# Side-chain choices in a minibinder against a Halomonas DUF7282 protein

The target is a DUF7282 domain-containing protein from Halomonas.

Target sequence: MMLRYSLAAAALTFGLAGTAAAQSLEVSAQSAGDTATVDAVDVDEAAFVVVHESDAEGNIVAPASIGHAAVAAGVETAIRIPLEREVTAGERLFVMLHRDSGEPGVYEFGPGSVDVDPPMIREGKPVVRPVPVQ

Starting binder sequence: QEGLTREQKIQLATEKFQRALKIAIKLTEIFAEAVKASEHKGLSTDEEISATGNFLMNLFKDTIESYEQDLKNA

Computed backbone of the complex, before any changes:
Amino acid sequence: MMLRYSLAAAALTFGLAGTAAAQSLEVSAQSAGDTATVDAVDVDEAAFVVVHESDAEGNIVAPASIGHAAVAAGVETAIRIPLEREVTAGERLFVMLHRDSGEPGVYEFGPGSVDVDPPMIREGKPVVRPVPVQ
Amino acid sequence: QEGLTREQKIQLATEKFQRALKIAIKLTEIFAEAVKASEHKGLSTDEEISATGNFLMNLFKDTIESYEQDLKNA
């Protein structure tokens, strides 16, 4: 009985120590289509995973985006994000984490509305992954 | 907030502008401190600076343009 509690406490300690220290976003190259996929996120607060497209110079298009998904605090894997258009091979996307600071579960960041759900910041930079569409 | 006057619309637009501007300025300050604190090496650091700078500039641009539009529509 005492050993079972000790093992559970040790497992909890490992999980909390590992995840609380590193907000992370893991994204691979994307397939063409109307859905983006995110391998994993690890966040310490409710957030959104957001897909921004690139402009002709390859720079991020912001504050507009083409899709998002809400994520809870903790680790989520294999996240699928419906997009408002099909993306095609040769495009470059930017997958970014945003805070859920406005209405819970409602992504409100966008043109004329950058005072809510701002980017998550780590080490002085937005948490973002540029990825190609293949 | 039914039947807002022109003055009330301008006040709400100004408050939104101030909130958005404060966020963009805060992000810029955080970014500037991170750049000062780090030793930059190689091309990847320059790319991160440029990408973050473009993102921040887009936020400022949107903030200003949105305010101008709100004032015109008031």
């Amino acid at each position: 009985m005492m050993l079972r509690y000790s093992l559970a406490a040790a497992a909890l300690t490992f999980g909390l120590a590992g995840t609380a220290a590193a907000q992370s976003l893991e994204v691979s190259a994307q397939s063409a289509g109307d859905t983006a996929t995110v391998d994993a996120v690890d966040v310490d607060e409710a957030a959104f995973v957001v897909v921004h497209e690139s402009d002709a110079e390859g720079n991020i298009v912001a504050p507009a985006s083409i899709g998002h998904a809400a994520v809870a605090a903790g680790v989520e894997t294999a996240i699928r994000i419906p997009l408002e258009r099909e993306v095609t091979a040769g495009e470059r996307l930017f997958v970014m984490l945003h805070r859920d600071s406005g209405e819970p579960g409602v992504y409100e960041f966008g043109p004329g509305s950058v005072d809510v759900d701002p980017p998550m910041i780590r080490e002085g930079k937005p948490v973002v992954r540029p990825v190609p569409v293949q | 907030q039914e039947g807002l006057t022109r003055e009330q619309k301008i006040q709400l637009a100004t408050e939104k502008f101030q909130r958005a501007l404060k966020i963009a300025i805060k992000l810029t300050e955080i970014f500037a401190e991170a750049v000062k604190a780090s030793e930059h090496k190689g091309l990847s650091t320059d790319e991160e600076i440029s990408a973050t700078g473009n993102f921040l500039m887009n936020l400022f641009k949107d903030t200003i343009e949105s305010y101008e539009q709100d004032l015109k529509n008031a």

Every structure here is predicted, and every statement about binding is inferred from those models rather than measured.

## Around the target's D115 loop

The first step is A20→K in binder helix 1, where the alanine only grazes target V114 and D115. Once the lysine is introduced, the predicted interaction weakens, so the starting sequence remains the working design. The variant cannot be placed reliably on the target. Lysine near an aspartate sounds attractive, but a long, charged side chain may simply not fit this close to the loop.

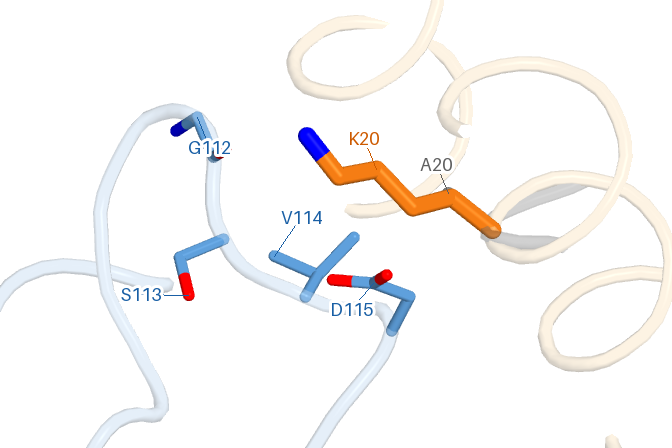
A20→K laid onto the earlier design's pose, with the old side chain in gray, the new one in orange and target G112, S113, V114 and D115 in blue. Throughout, dashed lines are the polar contacts of just the one model drawn; the discussion ignores those that don't recur across predictions.

One turn along the helix, I23→K replaces an isoleucine that rests against target D115. This variant's engagement with the target is predicted to fade, and I23 stays. Again there is no trustworthy pose to inspect. A possible reading is that the position needs nonpolar packing more than it needs a charge to pair with D115.

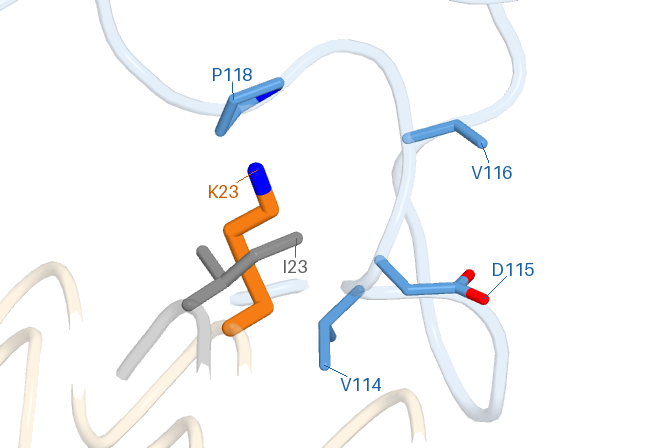
I23→K beside target V114, D115, V116 and P118.

A20→N returns to the alanine at the edge of target V114 and D115. In this variant, the binder's modelled hold is much stronger, and it becomes the working design. N20 hydrogen-bonds to the backbone of target G112, V114 and D115 while packing against V114. Elsewhere, binder R19, F55 and L59 gain contacts with target D115, P126 and P63 respectively, and binder K16 loses its hydrogen bond to G112. The likely explanation is that a short amide, able to both donate and accept hydrogen bonds, matches the loop's exposed backbone.

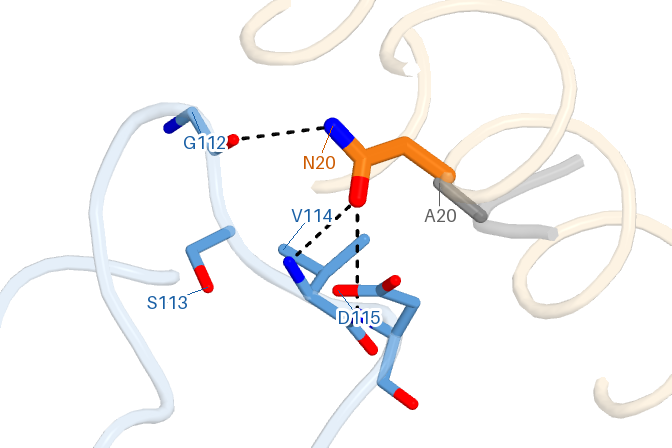
A20→N beside target G112, S113, V114 and D115.

The next step combines N20→F with F55→D. The asparagine makes those backbone hydrogen bonds, while F55, in helix 2, sits among target I60, A62, M96, P119 and P126. According to the prediction, this variant binds far worse than the working design, and it is dropped. No dependable complex emerges, and the blame cannot be divided. Phenylalanine cannot replace the amide's hydrogen bonds, and aspartate would put a charge into a hydrophobic patch, so either could do harm.

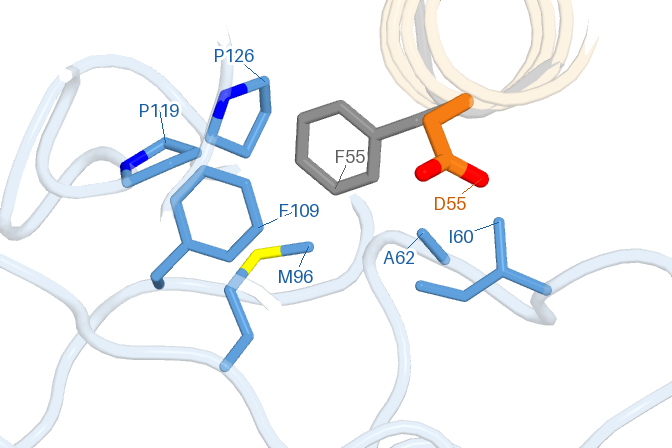
F55→D laid onto the earlier design's pose, among target I60, A62, M96, F109, P119 and P126.

I23→M changes the isoleucine that leans on target D115. With methionine in place, the computed interaction strengthens, and the mutation is carried forward. M23 keeps the D115 contact and also reaches target V114 and P118. Its longer, flexible side chain probably follows the loop's surface better than branched isoleucine does. Lysine has similar reach, which suggests that length helps here only when the side chain is nonpolar.

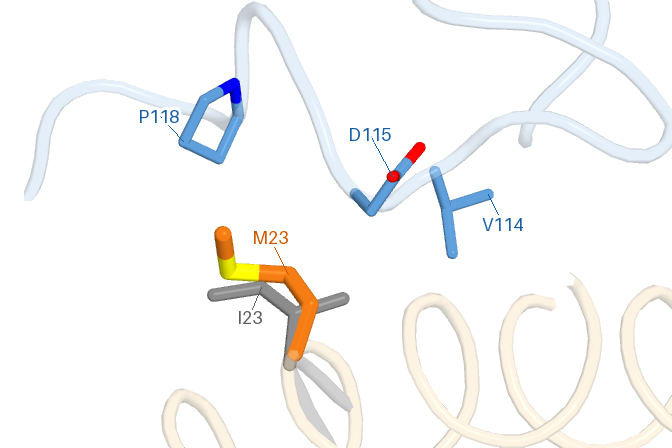
I23→M with target V114, D115 and P118.

## Helix 2 and the loop leading into it

D62→G removes an aspartate that lies against target P63 and P111 and hydrogen-bonds to the backbone of G112. Predicted engagement falls sharply, so the working design keeps D62. Glycine makes no lasting contact with the target, and binder F31 also loses touch with target K125. The missing packing and hydrogen bond are the likely cause, although glycine's tendency to destabilize helices may contribute.

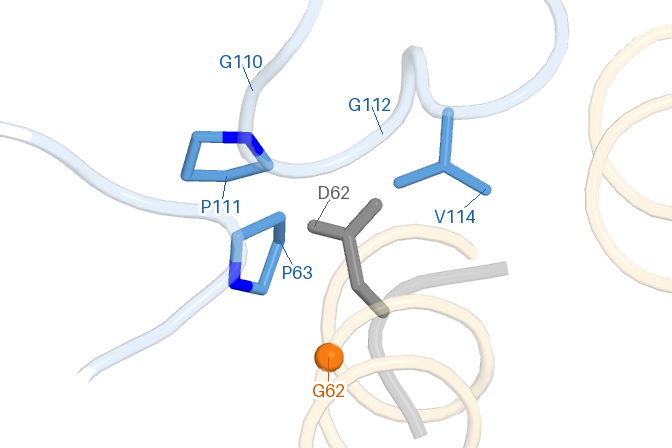
D62→G near target P63, G110, P111, G112 and V114.

L59→V shortens a leucine that contacts target P63 and F109. In this variant, the binder's predicted hold is weaker, and the leucine stays. V59 touches target V114 instead. Binder F55 picks up F109 but gives up P126, while binder L27 and F31 lose target I121 and K125 respectively. Valine seems too short to fill the leucine's place, and the scattered changes suggest that the binder settles a little differently as a result.

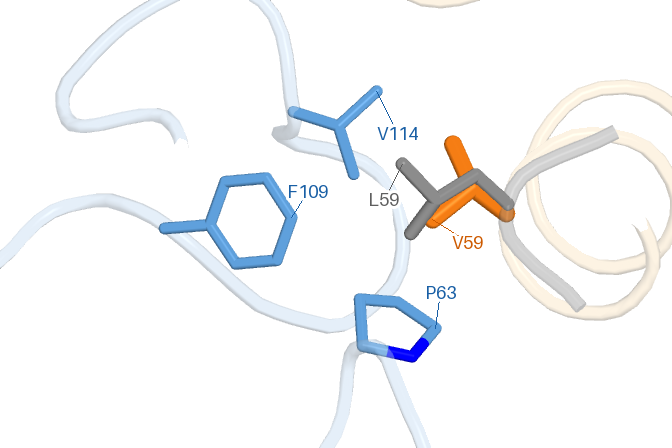
L59→V with target P63, F109 and V114.

S44→L and A51→I come together. S44, in the binder's loop, hydrogen-bonds to target K125, and A51, in helix 2, just brushes target I60. The prediction has this variant binding better than the working design, so both mutations are kept.

L44 now packs against K125, and I51 reaches F94 and P130 on the target's strands. Binder F55 trades target P126 for F109, and binder F31 loses its K125 contact. Covering a hydrophobic surface beyond alanine's reach is a plausible source of the gain, but neither mutation is tested alone, so the credit belongs to the pair.

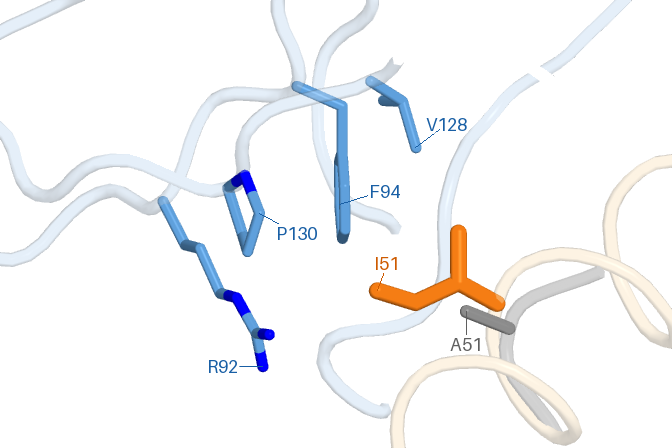
A51→I facing target R92, F94, V128 and P130.

The following step pairs I51→Y with N54→T. I51 sits on target F94 and P130, while N54 both packs against and hydrogen-bonds to target N59. Once both are introduced, the predicted interaction persists essentially unaltered, and neither is adopted. Y51 keeps the isoleucine's partners and adds target V128. T54 touches N59 and I60 without the hydrogen bond, and binder F31 regains target K125. Gains and losses may cancel, or both positions may simply tolerate these replacements.

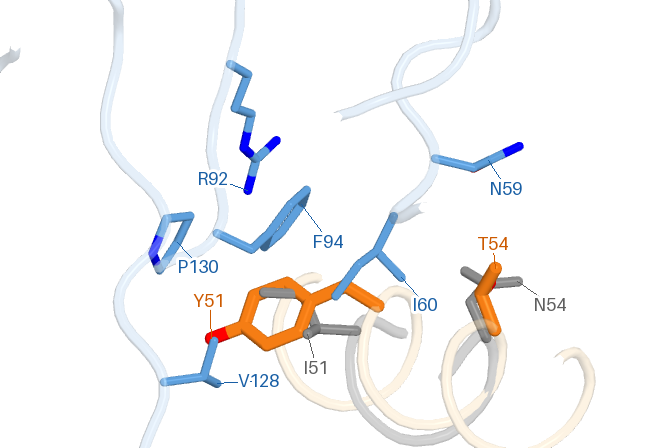
I51→Y and N54→T with target N59, I60, R92, F94, V128 and P130.

E47→M replaces a glutamate that forms a salt bridge with target R92. This variant's engagement is expected to fade markedly, and E47 is retained. The model gives no reliable placement, so the methionine's contacts are unknown. Methionine is about as long as glutamate but carries no charge, which points to the lost pairing with R92 as the probable cause.

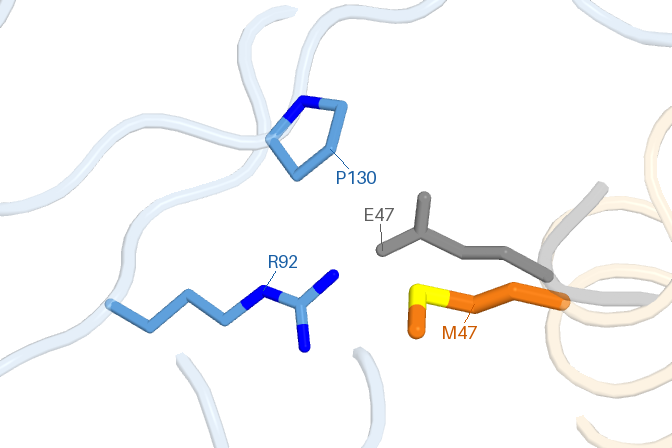
E47→M laid onto the earlier design's pose, next to target R92 and P130.

## Across the face of both helices

R19→H and S66→A alter one residue in each helix. R19 packs against target D115 and forms a salt bridge with it, while S66 only skims target G112. In the double variant, the binder's computed hold is about the same, and the working design stands. H19 still lies against D115 without the salt bridge, and A66 is as marginal a contact as the serine. This charge pair appears more dispensable than the one at E47, perhaps because the packing survives.

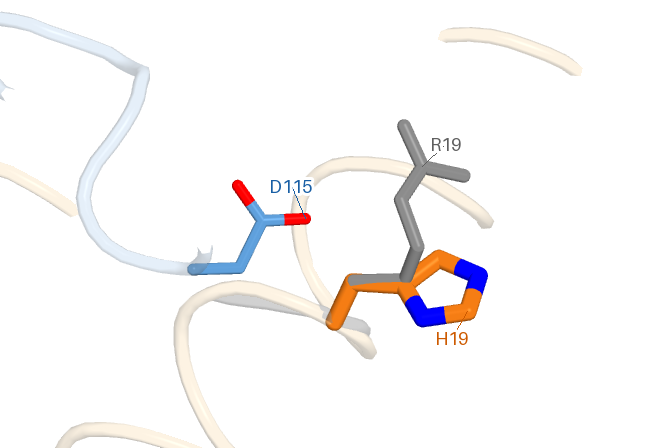
R19→H next to target D115.

Next come I51→L and F55→Y. I51 contacts target F94 and P130, and F55 is nestled among target I60, A62, M96, F109 and P119. According to the prediction, this variant binds much like the working design, which is left as it is. L51 keeps F94 and exchanges P130 for V128. Y55 keeps most of the phenylalanine's neighbors, exchanging F109 for P126. Both mutations preserve hydrophobic bulk, which probably matters more than exactly which residues line the edge of each patch.

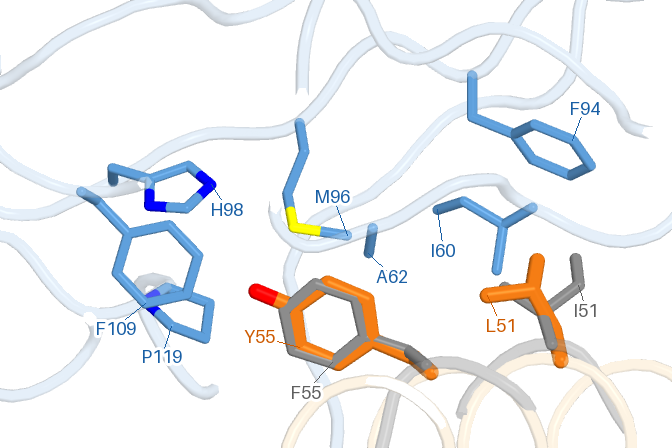
F55→Y and I51→L with target I60, A62, F94, M96, H98, F109 and P119.

K16→R is combined with S50→D. K16 makes only glancing contact with target G112, and S50 has no consistent partner on the target. With these mutations, the modelled interaction stays roughly where it is, and they are not carried forward. R16 still only grazes G112 and D50 finds no steady partner, although binder S66 gains a hydrogen bond to the G112 backbone. Both mutated positions are probably too peripheral for these swaps to matter.

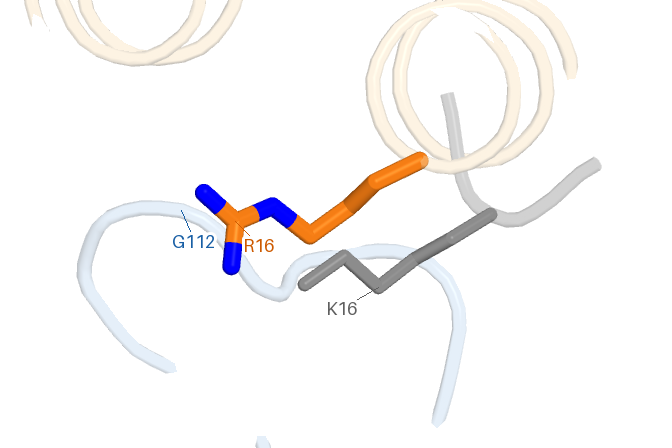
K16→R near target G112.

N54→S shortens the asparagine that rests on target N59 and hydrogen-bonds to it. The variant's predicted engagement remains steady, and the working design keeps N54. Serine loses the hydrogen bond and makes only faint contact with N59 and I60. Together with the earlier threonine variant, this suggests that the bond adds little, perhaps because water can satisfy the same groups equally well.

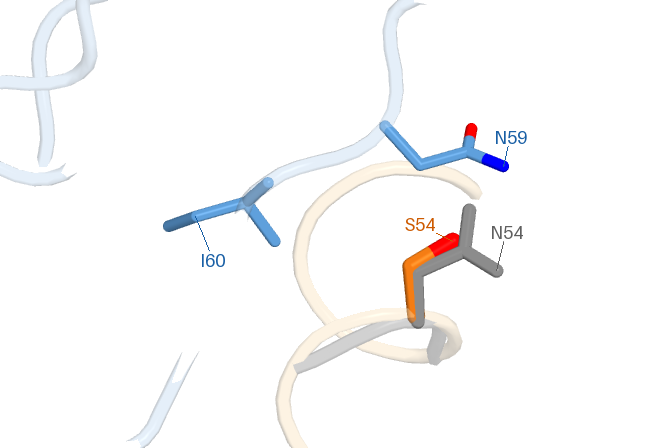
N54→S beside target N59 and I60.

## The target loop from I121 to K125

E48→Q neutralizes a glutamate that lies along target K125 and forms a salt bridge with it. In this variant, the binder's predicted hold is essentially unchanged, so E48 stays. Q48 preserves the packing without the salt bridge. A charge pair with a flexible loop lysine may gain little over leaving both groups in water, although the contacts alone do not explain why E48 and E47 behave so differently.

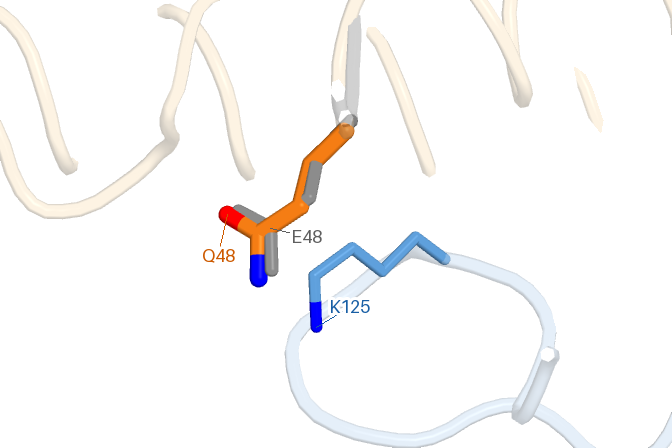
E48→Q next to target K125.

I30→L changes a helix 1 isoleucine that sits against target G124. The prediction puts this variant's binding about level with the working design's, and the mutation is not taken up. L30 contacts target I121 instead, so one modest packing contact apparently substitutes for another.

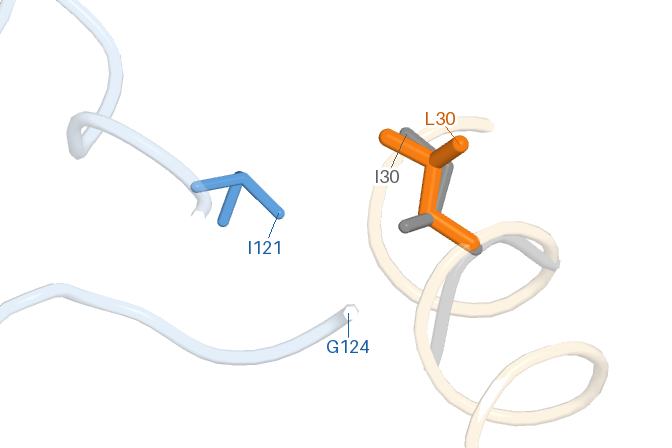
I30→L with target I121 and G124.

## The interface as a whole

The best design in the series carries A20→N, I23→M, S44→L and A51→I. It is predicted to bind far better than the starting sequence, and its interface is modelled with confidence.

Final binder sequence: QEGLTREQKIQLATEKFQRNLKMAIKLTEIFAEAVKASEHKGLLTDEEISITGNFLMNLFKDTIESYEQDLKNA

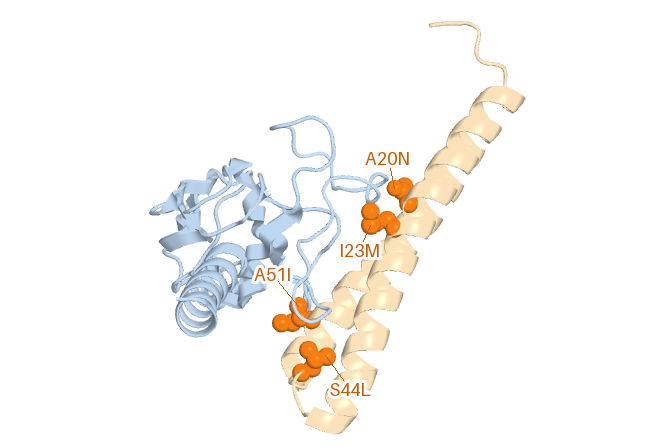
The whole final complex, with the target in pale blue, the binder in pale orange and the side chains that differ from the start as orange spheres.

The predictions favor a binder that meets the target loop from P111 to P118 with short polar side chains and nonpolar packing beside them. That means asparagine at binder position 20 and aspartate at 62 for hydrogen bonds to the loop's backbone, with methionine at 23 lying across V114, D115 and P118.

Along helix 2, they favor an aromatic ring at 55 for the patch around target I60 and M96, leucine at 59 to reach P63 and F109, and glutamate at 47 opposite R92. A sizeable hydrophobic residue at 51, over target F94, is favored in combination with leucine at 44. Binder positions 16, 19, 30, 48, 50, 54 and 66 tolerate the replacements tried, even where a salt bridge or hydrogen bond disappears.

The models argue against lysine at 20 or 23 despite the nearby target D115, against shrinking L59 to valine or D62 to glycine, and against trading E47 for methionine. They also strongly disfavor combining a bulky ring at 20 with a negative charge at 55.